# Designing a minibinder for a Flavobacteriaceae phosphoglycerate mutase

How do you cover a greasy surface that has acidic side chains along its edge? This site on phosphoglycerate mutase from Flavobacteriaceae asks a binder to bury leucine, methionine and valine while leaving nearby carboxylates with water or a polar partner. Every statement about binding here, like every structure, comes from computation rather than experiment.

Target sequence: MKINNCLILLMALMLGLSCKDDPQTATMDPAPGEVTTFYLIRHAEKDRSNPQDADPELTQKGLGRAMHWAEILNEVSLDAIYTTDYERTSMTAAPASVKQDITVQYYDPESLDAEAFKTEHAGQNVLIVGHSNTTPDLANRLLGEDRFSPMDDTDNGSLFIVQVVGSQSTATRLVFNCNCPK

Starting minibinder, 64 residues: MIKEAFVFRNRKGLKLYVFDENGKMKVYELDSDSDDFESVRFDPDGDIVYVRADGKEYEFDYKK

A model of the two together, with the target as the first chain:
């Protein structure tokens, strides 16, 4: 027993040293021509029935839309998912988070540094869930120009796609209808 | 009939999402604040979702 435990301990130490040489590879600099893609959406339809609720959940339609976003994005291999700290944004991300096994991270739209964010996620596909004014604003900041206006209060179906390749950025806005149950 | 069920945690707590074949969904608040969520399962043609958390199994009757 003592000799076997000493052997096991030595092997564990050697494996531990190998592991220490590997854990930082996820932060490697991007290769030339590597594509970074941000997928930005507003939270799905929120419950408006109680105006005193400061943090309402999604309606049935909103929950169906959240499932629909996960289906739309299923062919995108997401690397990260961000929401603001609200029920409606986290519930919108929940189906995609579970389907792709990605823990949701929280962000503050007012303090997020867009240039640092692009560097941090270089070469990655990132889903970002926000609000009618902050989502198009963040898309503009990631793009580097003022292209998008605040979303109409009734718009829960816009997808903003910002792609970054080297110093070049492009943006596209798509609109998805959800035939979601009410 | 239940088509899909999953558990998701946000800063407000742990929730069970249950999705039926007609596209309707119910969301249940789970009483666990711990990180001891283990699994969720349901019979494909059944009305009950089983959640294992905190070393125990809980039942959620979708039709109630």

The binder's strands lay Phe6, Phe8, Tyr17 and Phe19 against the target's helices, while its Asn10, Arg11, Lys12 and Lys15 meet the acidic edge. Each candidate mutates the baseline, the best binder so far, and is compared with it.

1. Are arginine 11 to leucine, lysine 12 to alanine and glycine 23 to serine together enhancing, neutral or detrimental? Result: detrimental to predicted affinity. Leu11 still rests against target Asp85 and Tyr106, but loses the salt bridge to the first and the backbone hydrogen bond to the second. Ala12 gives up a salt bridge to target Asp55. Ser23's closer contact with target Pro181 apparently cannot compensate.

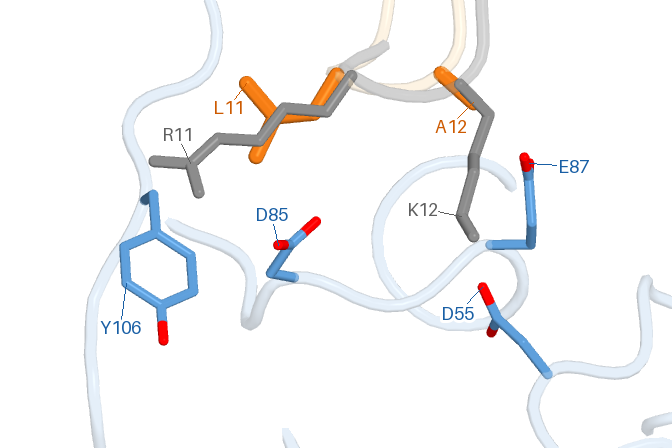
Arginine 11 to leucine and lysine 12 to alanine, with old side chains gray, new ones orange, and target Asp55, Asp85, Glu87 and Tyr106 blue. The close-ups each come from a single predicted structure, whose polar contacts are dashed; a bond that most other predictions lack is treated as absent in the text.

2. After glutamate 4 to valine, phenylalanine 6 to leucine and arginine 11 to phenylalanine, does binding go down? Result: yes, predicted binding falls sharply. In the baseline, Phe6 covers target Met67, Ala94, Pro95 and Val98, and Arg11 pairs with target Asp85. Disturbing both regions may be too much, but the candidate cannot be placed reliably, so its contacts are unknown.

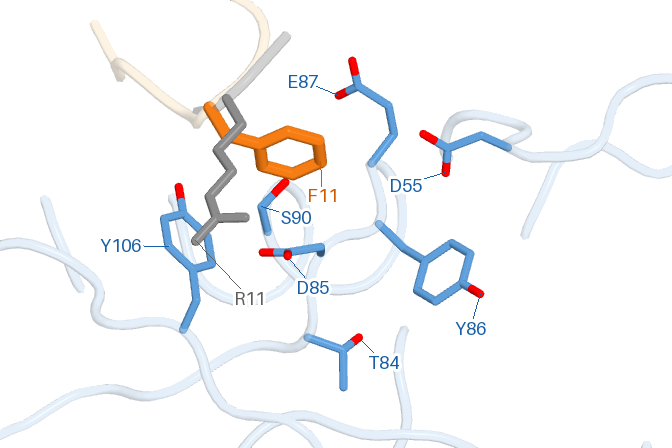
Arginine 11 to phenylalanine, with target Asp85, Tyr86, Glu87 and Tyr106.

3. How does a candidate with phenylalanine 8 to tryptophan, lysine 15 to isoleucine and tyrosine 17 to tryptophan compare with the baseline? Result: it is predicted to bind far more weakly. Trp17 reaches more of the helices, but Trp8 loses target Ser97, Val98 and Val104, and Ile15 drops the salt bridges to target Glu57 and Glu87. Binder Asn10 and Arg11 also lose hydrogen bonding, so the blame cannot be pinned on one mutation.

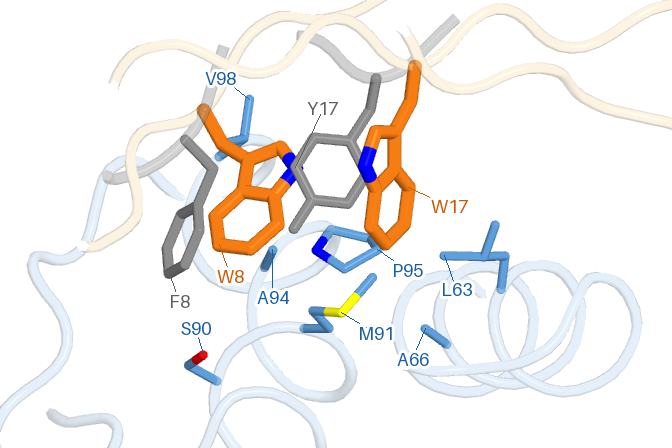
Phenylalanine 8 to tryptophan and tyrosine 17 to tryptophan, with target Leu63, Met91, Ala94 and Val98.

4. What is the verdict on asparagine 10 to threonine, arginine 11 to methionine and lysine 24 to tryptophan? Result: unfavourable; modelled binding goes down. Thr10 keeps the hydrogen bond to target Glu87 but not to Ser90. Met11 touches target Asp85 without pairing charges, and binder Lys12 trades its salt bridge for hydrogen bonds. These polar losses may outweigh Trp24 settling against target Gln60.

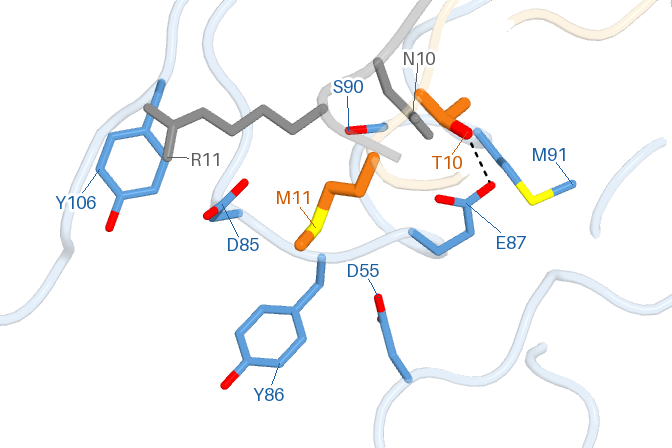
Arginine 11 to methionine and asparagine 10 to threonine, with target Asp85, Tyr86, Glu87 and Ser90.

5. Does arginine 11 to lysine enhance affinity, harm it or leave it alone? Result: it harms predicted affinity. The charge survives, but its salt bridge moves from target Asp85 to Asp55, and contact with target Tyr106 disappears. Binder Tyr17 also leaves target Met91. Positive charge alone seems insufficient to reproduce arginine's fit.

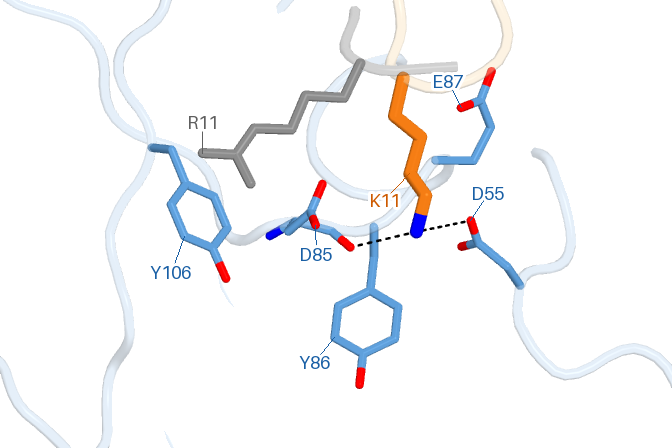
Arginine 11 to lysine, with target Asp55, Asp85 and Tyr106.

6. Does binding drop after glycine 23 to asparagine? Result: no, predicted binding stays about level. Glycine only grazes target Pro181, while asparagine sits against it. That extra contact with the target's tail appears to be worth little, and the mutation is not kept.

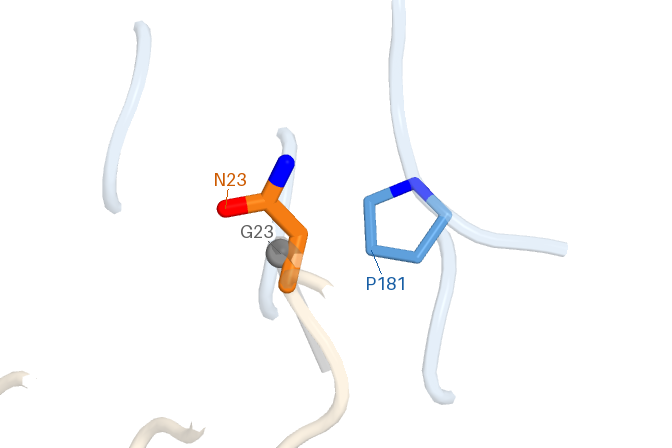
Glycine 23 to asparagine, with target Pro181.

7. How does lysine 15 to glutamate compare with the baseline? Result: it is expected to bind about as well. Salt bridges to target Glu57 and Glu87 give way to a like charge near Glu87, and binder Asn10 loses its hydrogen bonds. Binder Lys12, however, now pairs with target Glu87, which may cushion the reversal. The starting design remains the baseline.

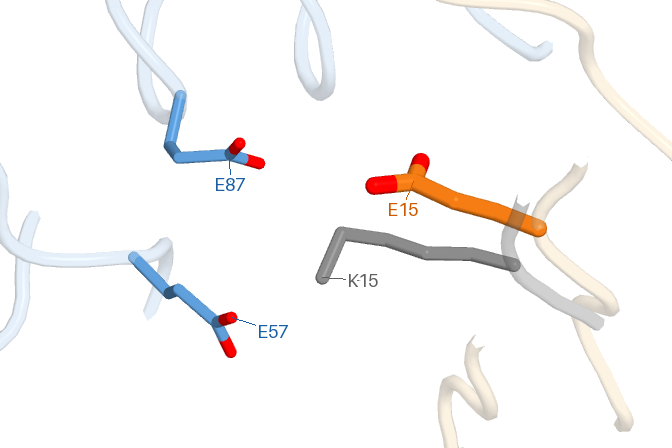
Lysine 15 to glutamate, with target Glu57 and Glu87.

8. What verdict would you give methionine 25 to serine? Result: favourable; predicted binding goes up. Serine gives up methionine's packing against target Leu63 and Met67, but keeps the backbone hydrogen bond to target Gln60 and adds another through its hydroxyl. Binder Glu4 and Phe19 now meet target Met67 and Leu63, respectively, so the smaller side chain may let its neighbours settle closer. This candidate becomes the baseline.

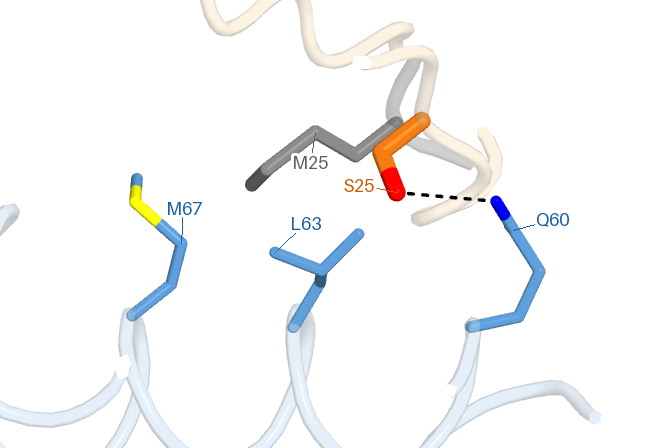
Methionine 25 to serine, with target Gln60, Leu63 and Met67.

9. Would you class phenylalanine 8 to methionine, arginine 11 to tyrosine and glycine 23 to phenylalanine as enhancing, neutral or detrimental? Result: strongly detrimental to computed affinity. Met8 loses target Ser97, Val98 and Val104, while Tyr11 abandons target Asp85 and Tyr106 and merely brushes Glu87. Phe23 gains packing with target Met67 and Pro181, seemingly a poor exchange.

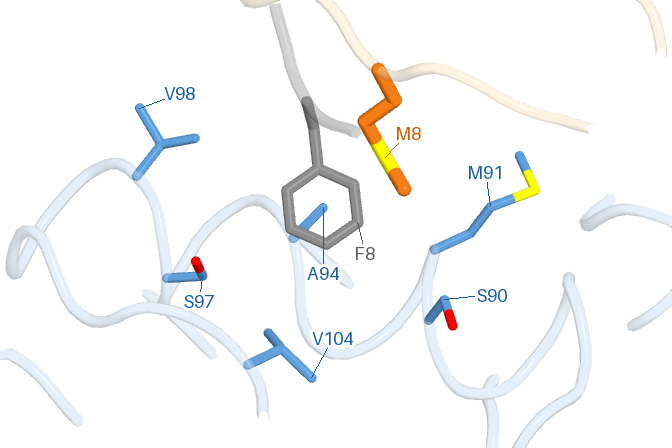
Phenylalanine 8 to methionine, with target Ser90, Ala94, Ser97, Val98 and Val104.

10. With glutamate 4 to tyrosine, phenylalanine 8 to glutamate and phenylalanine 19 to isoleucine, does binding fall? Result: yes, predicted binding falls steeply. The original residues all lie against the target's helices, and no dependable arrangement emerges for their replacements. Putting a charge where Phe8 meets target Ala94 and Val98 is a plausible cost, though it is not tested alone.

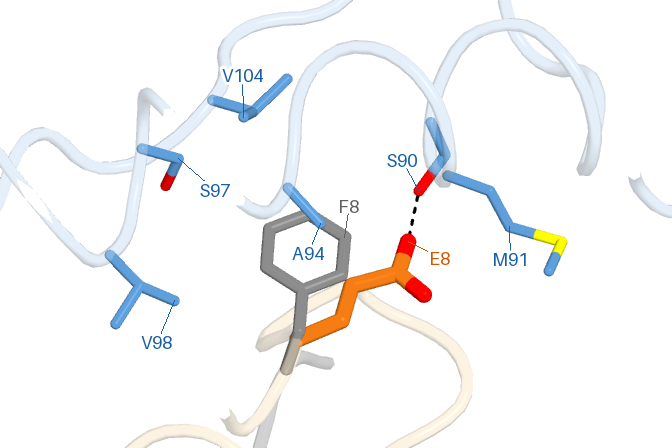
Phenylalanine 8 to glutamate, with target Ala94, Val98 and Val104.

11. How does a candidate with arginine 11 to methionine, lysine 15 to arginine and tyrosine 17 to tryptophan bind relative to the baseline? Result: it is predicted to bind more tightly. Trp17 retains tyrosine's contacts with target Leu63, Met91 and Ala94, and extends to Ala66, Met67 and Pro95. Arg15 preserves the salt bridges to target Glu57 and Glu87. Met11 loses its predecessor's salt bridge but lies along target Asp85, Tyr86 and Glu87. All three mutations carry forward and share the credit. Trp17 and Met11 each appear in an earlier losing candidate, so context seems to matter.

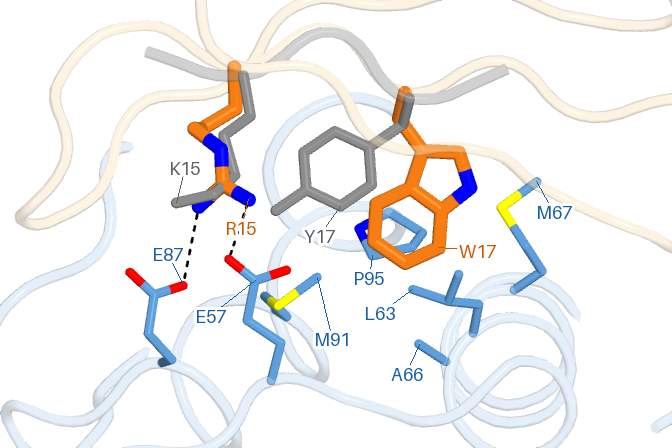
Tyrosine 17 to tryptophan and lysine 15 to arginine, with target Glu57, Leu63, Met67, Glu87, Met91 and Pro95.

12. What is your verdict on lysine 24 to phenylalanine? Result: neutral; modelled binding is essentially flat. Both side chains lean on target Gln60 and Pro181. Lysine's hydrogen bond to the backbone of target Lys182 goes at little apparent cost, and the baseline stands.

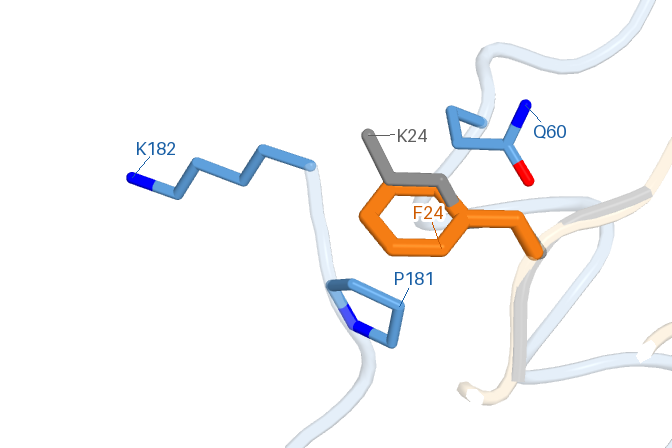
Lysine 24 to phenylalanine, with target Gln60, Pro181 and Lys182.

13. Is phenylalanine 19 to asparagine enhancing, neutral or detrimental? Result: roughly neutral for predicted affinity. Asparagine maintains the contact with target Met67, suggesting that this baseline does not need a ring here. The mutation is not adopted.

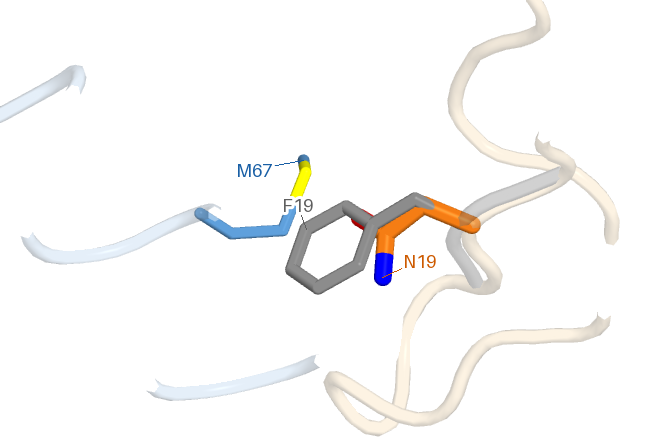
Phenylalanine 19 to asparagine, with target Met67.

14. Does binding go down after tryptophan 17 to phenylalanine? Result: yes, predicted binding drops a long way. The smaller ring holds on to target Leu63 and Met67 but loses Ala66, Met91, Ala94 and Pro95. This lone mutation suggests that tryptophan's broad ring matters because it spans both helices. Trp17 stays.

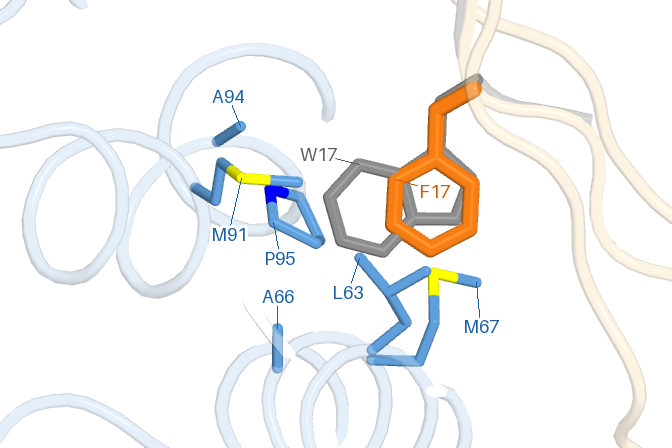
Tryptophan 17 to phenylalanine, with target Leu63, Ala66, Met67, Met91, Ala94 and Pro95.

15. How does lysine 12 to arginine compare with the baseline? Result: it is predicted to bind much the same. Arginine keeps the salt bridges that Lys12 makes in this baseline to target Glu57 and Glu87, and adds a hydrogen bond to the backbone of target Asp55. Binder Trp17 slips off target Ala94, perhaps offsetting that gain. Lys12 is retained.

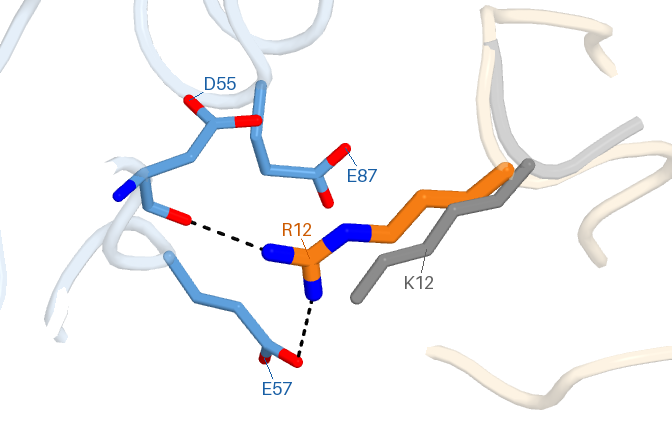
Lysine 12 to arginine, with target Asp55, Glu57 and Glu87.

The best design overall is candidate 11, predicted to bind far better than the start, with a confidently modelled interface. It combines arginine 11 to methionine, lysine 15 to arginine, tyrosine 17 to tryptophan and methionine 25 to serine.

Final sequence: MIKEAFVFRNMKGLRLWVFDENGKSKVYELDSDSDDFESVRFDPDGDIVYVRADGKEYEFDYKK

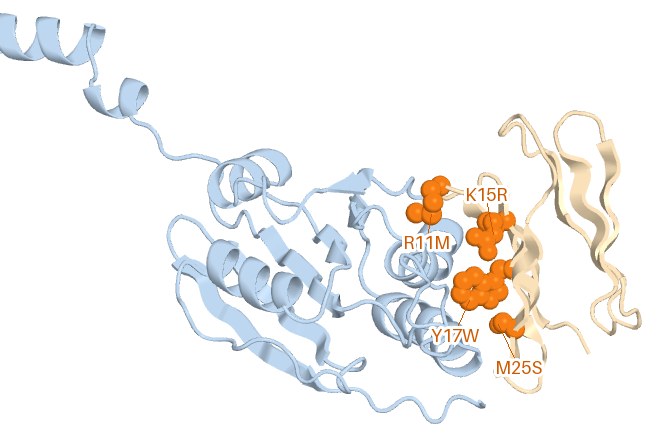
The final complex, with the target pale blue, the binder pale orange and side chains that differ from the start as orange spheres.

So what does this target want? The predictions favour an aromatic centre: tryptophan at binder position 17, reaching from target Leu63 and Met67 to Met91 and Pro95, alongside binder Phe6 and Phe8. At binder position 25, they prefer small, polar serine to methionine, with the backbone bonded to target Gln60.

At the acidic edge, the favoured binder offers hydrogen bonds from Asn10 and positive charges at positions 12 and 15, facing target Glu57 and Glu87, although reversing the charge at 15 is tolerated in the starting design. Binder position 11 can be arginine or, alongside Arg15 and Trp17, methionine. Positions 19, 23 and 24 are indifferent to the single mutations tried.

The predictions argue against phenylalanine at binder position 17 and lysine at 11. They also urge caution about replacing Phe6 or Phe8: every candidate that does so fares far worse, though always with other mutations present.